Designing a minibinder for a bacterial DUF1643 domain-containing protein

Target sequence: MYDIYSNARNDLWRFTLGKSGSRKLLTVGLNPSTATKEKSDTTVAKVEGVAKRNGFDGFVMLNLYPLRSTDFNALPFDVDAEALSENLNRIEALVADDPTSVVWAAWGESIHARSYFIAAAQELFSRLHKYGTVWQHFGTLTNSGHPRHPSRLDYSWSFSELDTHRYVQTLGT

Starting binder sequence: QEFGFSSWEDDEHMYNLFAEWMKEQGKEPSKEIFREFLKFLDQHSDHLSDEQMKKLLEEFLKQR

Here is the predicted structure of the unmutated complex.
Amino acid sequence: MYDIYSNARNDLWRFTLGKSGSRKLLTVGLNPSTATKEKSDTTVAKVEGVAKRNGFDGFVMLNLYPLRSTDFNALPFDVDAEALSENLNRIEALVADDPTSVVWAAWGESIHARSYFIAAAQELFSRLHKYGTVWQHFGTLTNSGHPRHPSRLDYSWSFSELDTHRYVQTLGT
Amino acid sequence: QEFGFSSWEDDEHMYNLFAEWMKEQGKEPSKEIFREFLKFLDQHSDHLSDEQMKKLLEEFLKQR
């Protein structure tokens, strides 16, 4: 089903999932849920649907943190530094390989559920700045100013540029 | 449909999950009930996993 897939720890960590293409949409969610190499879920199906409707012929589902859980509130409070570092390195490598990539911020208000989600977003904005990355969000921002998560999106929405300088200020110190 | 012509394939994935879950509850799925369920989901979080949506379907069916 997906020809792009990378993992570790017997699929407990999922780093990438997607389909090859010459114009890929890079989407950054919160953490992986149930989708695997052979099995989709609603979030991945929504992301693929947005990619097809917006002129992308491939996509990569990425996350701020790679630990699989169907309930992000059940994730450990303490970060696994190896998991975080490897995940951020893989995202940066994808952008470095094609710096023209559109990167869709898609983690929702649940970014505040763990400090390492916030840290990951801040680190990605810092690391990807040198590639000229144009961060996007799909639809309006949430009431608290966060990019929306894909699981409940409306396909009729549009991409808008995320002002990462302003957004980082809303994430706090 | 709100998603236009090409959106039904991705709604088809969600509809197939919905239909499977309906049959597990001994109910016949329909596009009318699916649309009602989607409206019910809109009253909750903008970030729902498949498992959370399945539980919400069970709650939705109790209210019908």
């Amino acid at each position: 089903m997906y020809d792009i897939y990378s993992n570790a720890r017997n699929d407990l960590w999922r780093f990438t999932l997607g389909k090859s293409g010459s114009r890929k949409l890079l989407t950054v969610g919160l953490n992986p849920s149930t989708a695997t190499k052979e099995k989709s879920d609603t979030t991945v199906a929504k992301v693929e649907g947005v990619a097809k409707r917006n002129g992308f012929d491939g996509f990569v589902m990425l996350n701020l943190y790679p630990l699989r859980s169907t309930d992000f509130n059940a994730l450990p409070f303490d970060v696994d530094a190896e998991a975080l570092s490897e995940n951020l390195n893989r995202i940066e490598a994808l952008v470095a390989d094609d710096p023209t990539s559109v990167v869709w911020a898609a983690w929702g208000e649940s970014i505040h559920a763990r400090s390492y989600f916030i840290a990951a977003a801040q680190e990605l904005f810092s690391r990807l700045h040198k590639y000229g990355t144009v961060w996007q969000h799909f639809g309006t921002l949430t009431n608290s100013g966060h990019p929306r998560h894909p699981s409940r999106l409306d396909y009729s929405w549009s991409f808008s540029e995320l002002d990462t300088h302003r957004y980082v200020q809303t994430l706090g110190t | 449909q709100e998603f236009g012509f090409s959106s039904w394939e991705d709604d088809e994935h969600m509809y197939n999950l919905f239909a499977e879950w309906m049959k597990e509850q001994g109910k016949e799925p329909s596009k009318e009930i699916f649309r009602e369920f989607l409206k019910f989901l809109d009253q909750h979080s903008d970030h729902l996993s498949d498992e959370q949506m399945k539980k919400l379907l069970e709650e939705f069916l109790k209210q019908r």

Every structure here, and every gain, loss or lack of change, is a computed estimate rather than a measurement.

1. What does Phe3Ala + Asp10Asn + Met53Ile do to the starting binder? It is predicted to be harmless, and the parent sequence stays. Asn10 loses the salt bridge to target Arg53 and the contact with target Tyr155, while Ile53 only grazes target Thr42. The binder shifts, bringing Ala3 against target Trp157 and its Gln1 to target Thr140 and Arg148, which may compensate.

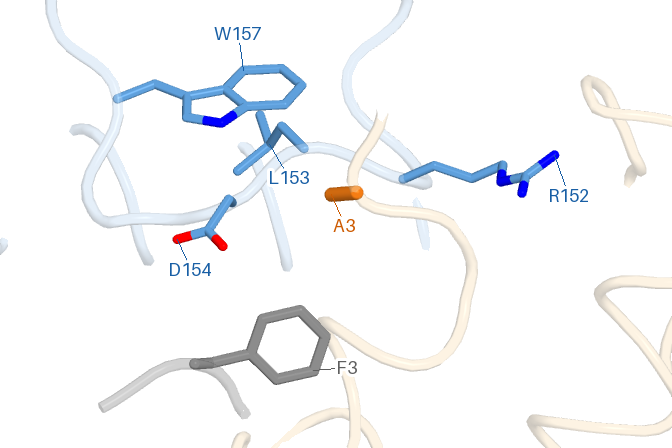
Phe3Ala, with the old side chain gray, the new one orange, and target residues including Arg152 and Trp157 blue. Here and below, any dashes link polar atoms that lie close in one sampled model; the text follows the consensus of the predictions, so the two can differ.

2. How does Trp8Gln + Asp50Gly + Met53Ser fare? Computed binding goes down sharply, and the mutant cannot be placed reliably. Binder Asp50 had hydrogen-bonded to the backbone and side chain of target Thr42, where binder Met53 also rested. Shrinking both plausibly strips that patch; Trp8 had no steady contact to lose.

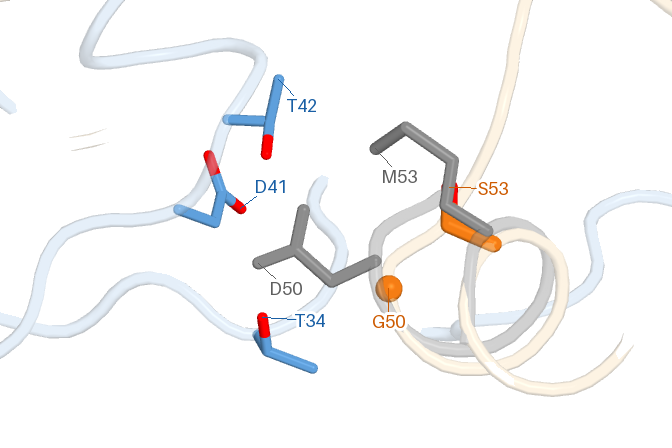
Asp50Gly + Met53Ser, overlaid on the parent pose near target Asp41 and Thr42.

3. What about Ser6Asn + Leu38Glu + Leu41Met? The mutant comes out behind in the prediction, with its position uncertain. Target Arg152 had met the backbone of binder Leu38 and the side chain of binder Leu41, so disturbing this part of the second helix may be the cost.

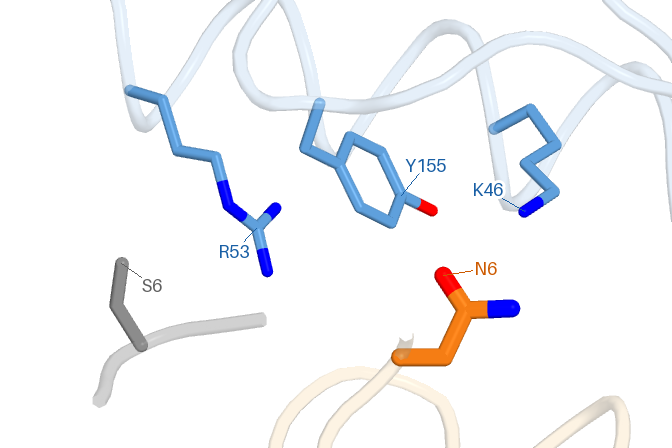
Ser6Asn, overlaid on the parent pose near target Lys46, Arg53 and Tyr155.

4. Does Phe3Tyr + Asp50Glu make a difference? Computed binding stays about level, and neither mutation is kept. In a shifted pose, the longer Glu50 loses target Asp41 and Thr42, and binder Asp10 loses its salt bridge. New contacts may offset this, including Tyr3 against target Arg152 and binder Trp8 against target Lys46.

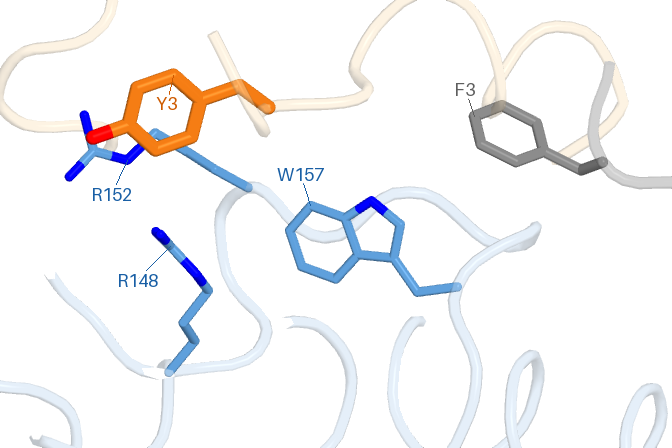
Phe3Tyr near target Arg152 and Trp157, with the parent overlaid on the new pose.

5. What follows from Asp46Glu + Met53Leu? The pair is predicted to be harmful, leaving no dependable model of the complex. Binder Asp46 had formed a salt bridge with target Arg148, and Met53 lay against target Thr42. Both mutations preserve chemical character, so length or shape may matter.

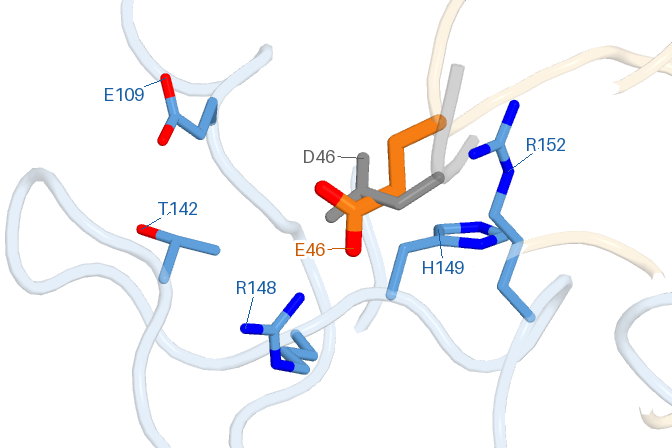
Asp46Glu near target Arg148, His149 and Arg152.

6. How does His13Tyr + Asn16Lys + His47Gln fare? Computed binding goes up, and all three mutations enter the parent sequence. Tyr13 keeps histidine's contacts with target Ser40, Asp41 and Ala45, adding Thr42 and a hydrogen bond to the Ser40 backbone. Gln47 gives up target Leu30 but retains Phe72 and His149, and gains a hydrogen bond to target Ser110. The larger ring and the flexible amide could both contribute; Lys16 makes no steady contact.

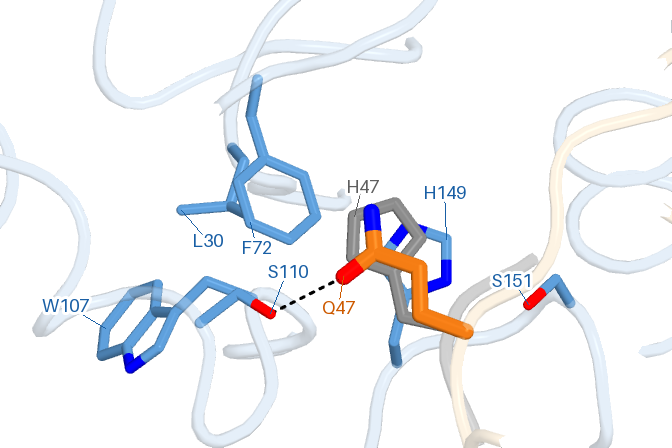
His47Gln among target Leu30, Phe72, Ser110 and His149.

7. What does Leu41Glu + Glu51Ser do? It falls far behind in the prediction, with no reliable placement. Binder Leu41 had leaned on target Arg152, while Glu51 only brushed target Thr70. An acid might seem a natural partner for arginine, but this spot may need nonpolar packing.

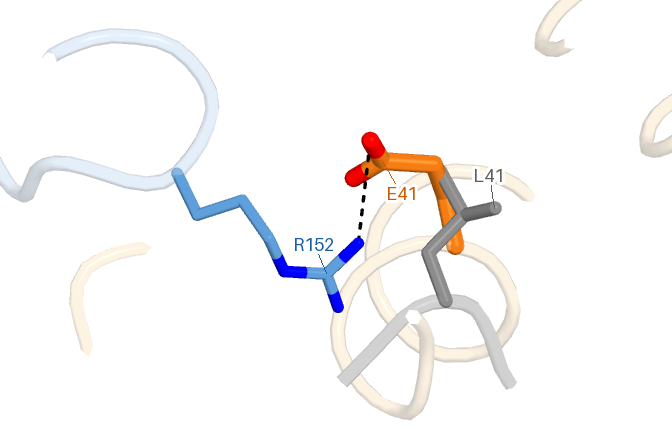
Leu41Glu beside target Arg152.

8. And Asp10Leu + Tyr13Arg + Asp50Thr? This is predicted to be very harmful, and no clear binding arrangement emerges. The mutant removes the acid paired with target Arg53, the ring over target Ser40 and Ala45, and the carboxylate at target Thr42. Any of these losses could matter.

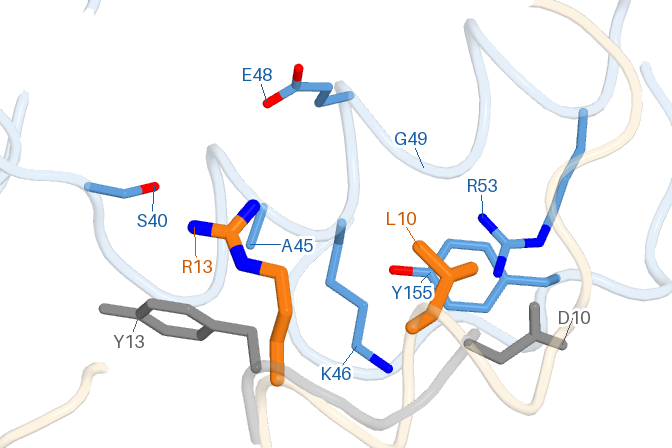
Asp10Leu + Tyr13Arg, overlaid on the parent pose near target Ser40, Ala45, Arg53 and Tyr155.

9. What happens with Leu38Phe + Asp46Leu + Leu48His? Computed binding drops steeply, and the binder's position is unresolved. Leu38 and Leu48 had hydrogen-bonded through their backbones to target Arg152 and Ser151, respectively. Such bonds need no particular side chain, but new side chains may reshape the backbone that presents them.

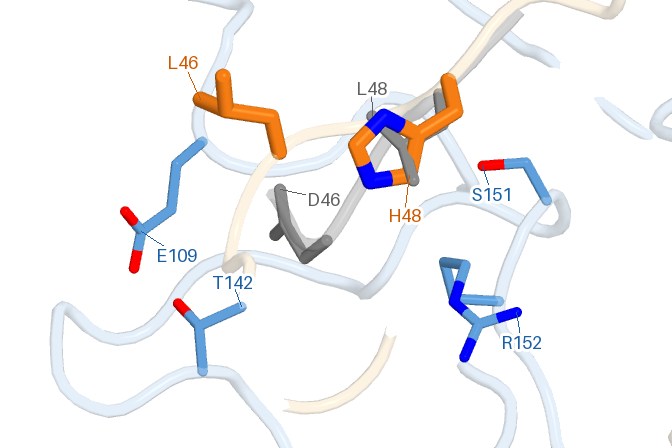
Asp46Leu + Leu48His, overlaid on the parent pose near target Ser151 and Arg152.

10. Where does Asp11Thr + Tyr13Ser land? Far behind in the prediction, without a trustworthy pose. Threonine cannot reproduce the salt bridge from binder Asp11 to target Lys46, and serine is probably too small to cover the target surface beneath Tyr13.

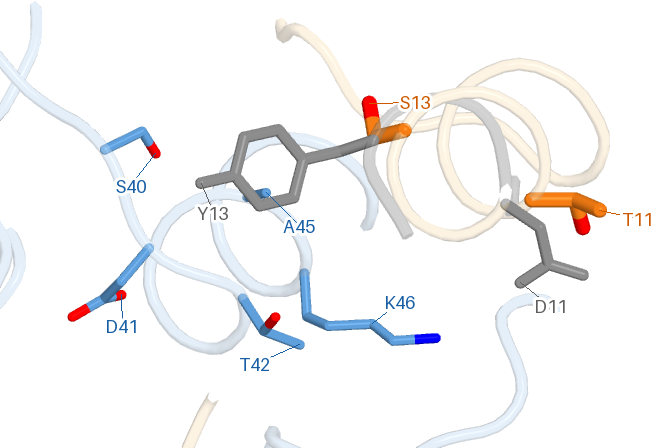
Asp11Thr + Tyr13Ser, overlaid on the parent pose near target Ser40, Thr42 and Lys46.

11. What is the effect of Tyr13His + Ile33Leu? Computed binding goes down. His13 still meets target Ser40, Asp41 and Ala45, but loses target Thr42 and the hydrogen bond to the Ser40 backbone. Binder position 33 has no steady contact either way, which suggests that tyrosine supplied some of the gain in mutant 6.

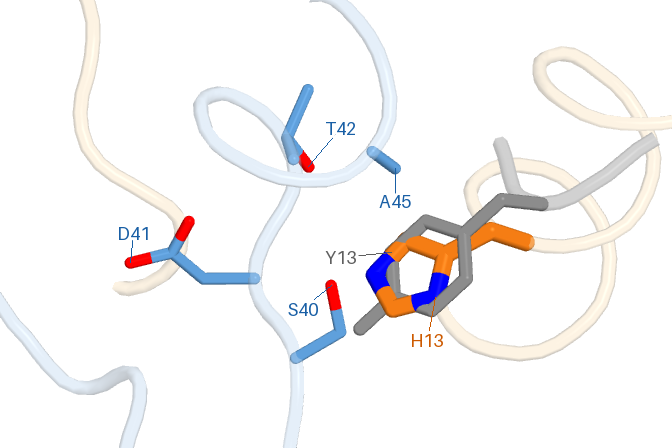
Tyr13His against target Ser40, Asp41, Thr42 and Ala45.

12. How does Leu41Trp + Leu48Asn compare with the parent sequence? It is predicted to be strongly harmful, and the model cannot settle on a complex. Tryptophan may crowd target Arg152 where leucine fitted, while polar Asn48 may unsettle the binder loop that bonds to target Ser151.

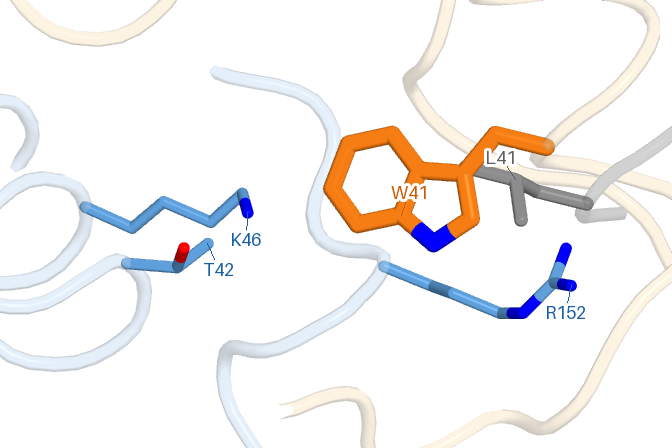
Leu41Trp near target Thr42, Lys46 and Arg152.

13. What about Asp11Glu + Gln47Tyr + Leu48Met? The prediction puts it far behind, with no convincing placement. Binder Gln47 had hydrogen-bonded to target Ser110 and His149, and a bulky ring may not fit there. The other mutations alter partners of target Lys46 and Ser151, so the cause stays open.

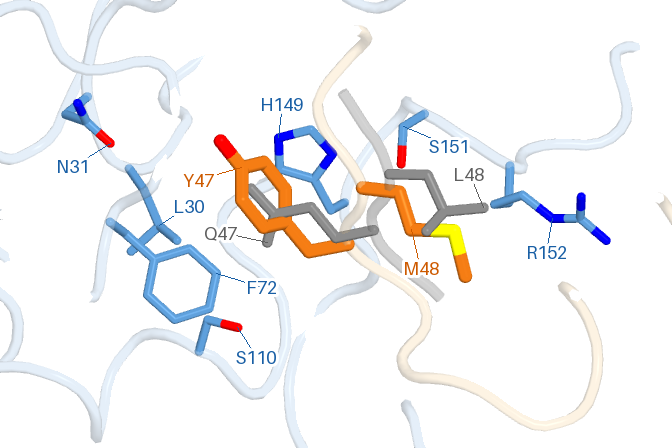
Gln47Tyr + Leu48Met near target Phe72, Ser110, His149 and Ser151.

14. What comes of Asp10Ile + Leu17Phe + Leu38Phe? Computed binding falls. Ile10 loses target Arg53 and Tyr155, while Phe38 keeps its backbone bond to target Arg152. Phe17 now covers target Ser40, Asp41, Thr42 and Ala45, but binder Tyr13 loses its hold on the first two. The rings may be competing for one patch.

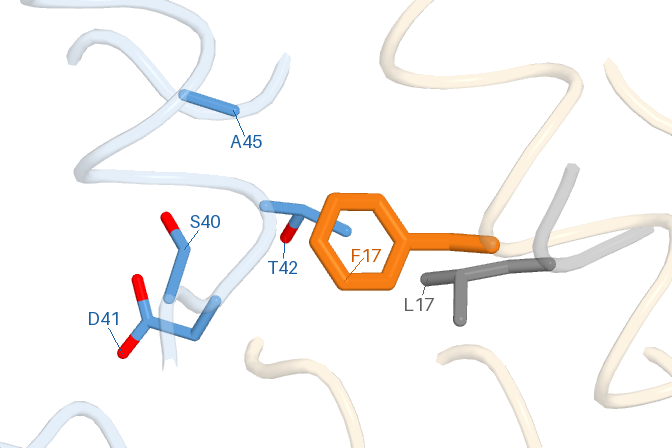
Leu17Phe against target Ser40, Asp41, Thr42 and Ala45.

15. How does Asp10Glu + Asp11Glu fare? It is predicted to be harmful. Both charges remain, yet the salt bridges to target Arg53 and Lys46 disappear: Glu10 rests against target Gly49 and Tyr155, and Glu11 finds no steady partner. The extra methylene probably misplaces each carboxylate.

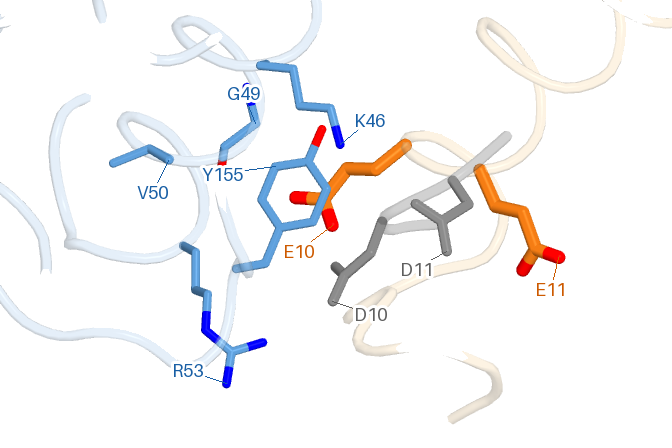
Asp10Glu + Asp11Glu near target Lys46, Gly49, Arg53 and Tyr155.

16. Does Ser45Gln + Glu51Ser make a difference? It comes out behind in the prediction. Binder position 45 still only skims target Arg152, and Ser51 loses a faint contact with target Thr70, so the contacts explain little. Glu51Ser also appears in mutant 7, whose larger loss therefore points toward Leu41Glu.

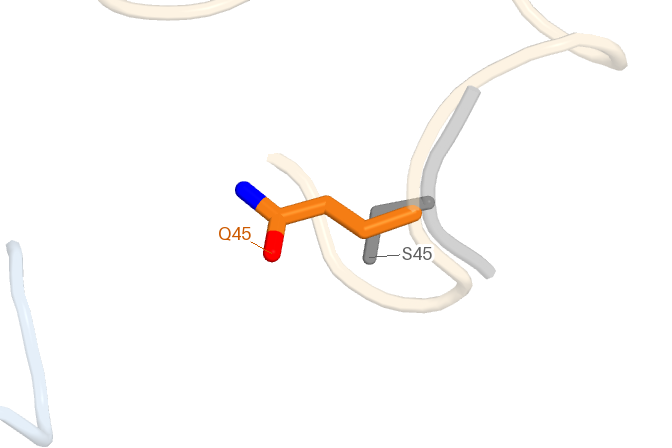
Ser45Gln, with no target residue close enough to draw.

17. What happens with Asp11Asn + Met14Leu? The pair is predicted to be helpful and joins the parent sequence. Asn11 trades the salt bridge to target Lys46 for light contact with Lys46 and Arg152, and Leu14 only brushes target Thr42 and Arg152. The benefit may be indirect: the backbone of binder Asp10 now bonds to target Lys46, and binder Gln47 to the backbone of target Trp107, although Asp10 also nears the like charge of target Asp154.

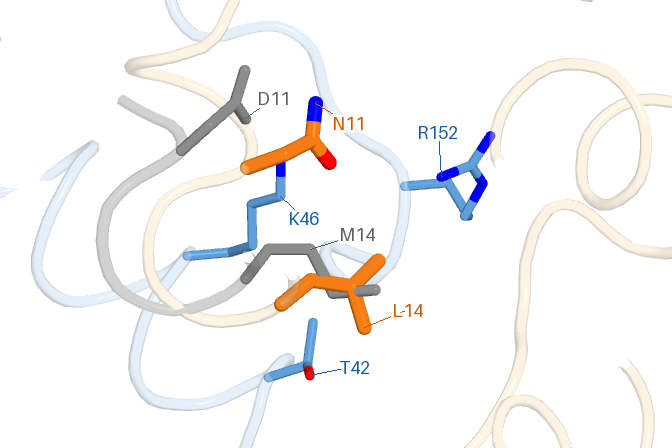
Asp11Asn + Met14Leu near target Thr42, Lys46 and Arg152.

18. Where does Phe5Gly + Phe18Tyr land? It comes out ahead in the prediction and becomes the parent sequence. Gly5 lightly meets target Arg152, Leu153 and Asp154, where phenylalanine had no steady contact. Tyr18 makes none, and binder Leu38 loses its backbone bond to target Arg152. Glycine may let the N-terminal loop settle closer, but the contacts offer no clear explanation.

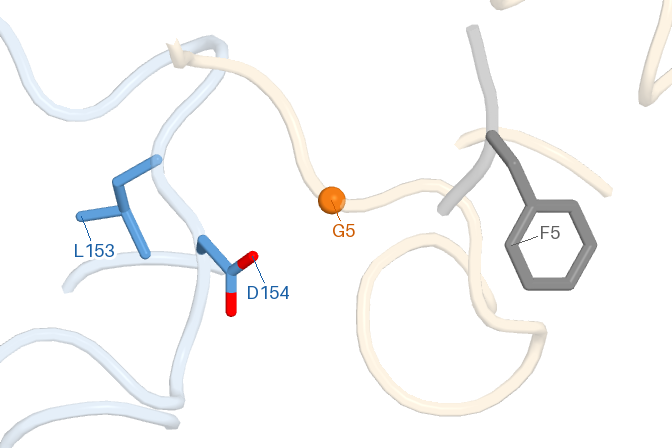
Phe5Gly near target Leu153 and Asp154, with the parent overlaid on the new pose.

19. What does Gln1Arg + Tyr13Arg do? Computed binding goes down sharply, leaving the pose in doubt. Binder Gln1 only grazed target Asn143, so losing the Tyr13 ring over target Ser40, Asp41, Thr42 and Ala45 is the likelier cause. Flexible, charged arginine seems a poor substitute, even beside an acid.

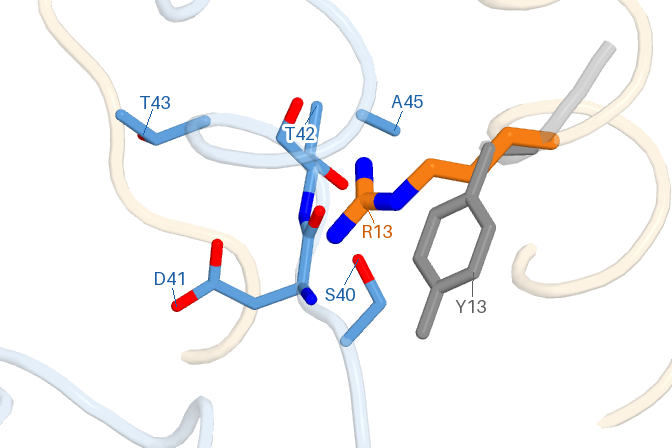
Tyr13Arg, overlaid on the parent pose near target Ser40, Asp41, Thr42 and Ala45.

The best design is mutant 18, far ahead of the start in the prediction. It carries Phe5Gly + Asp11Asn + His13Tyr + Met14Leu + Asn16Lys + Phe18Tyr + His47Gln.

Final binder sequence: QEFGGSSWEDNEYLYKLYAEWMKEQGKEPSKEIFREFLKFLDQHSDQLSDEQMKKLLEEFLKQR

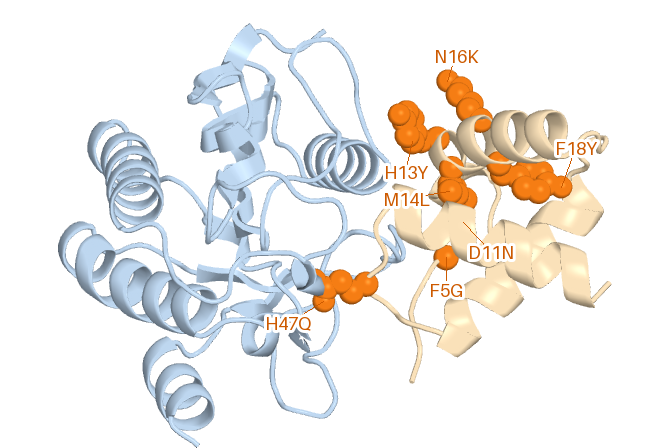
The final complex, with the target pale blue, the binder pale orange, and side chains that differ from the start as orange spheres.

What does this target want from a binder? At target Ser40 to Ala45, the predictions favor an aromatic ring that can also hydrogen-bond, binder Tyr13, with binder Asp50 and Met53 at target Thr42. Around target Arg152 they favor a medium nonpolar side chain and an acid, binder Leu41 and Asp42. In the following binder loop, Asp46 pairs with target Arg148, the Gln47 amide reaches target Trp107 and Ser110, and the Leu48 backbone bonds to target Ser151. Short polar side chains suit binder positions 10 and 11: in the final model, Asp10 holds target Tyr155 and Asn11 bonds to target Arg152.

Because the mutations come in groups, these preferences are inferences, and positions 10, 50 and 53 tolerate similar residues in mutants whose pose shifts. Within those limits, the predictions favor avoiding arginine, serine or histidine at binder position 13, hydrophobic residues at 10, longer acids at 10, 11 and 46, tyrosine at 47, and replacement of the leucines at 41 and 48.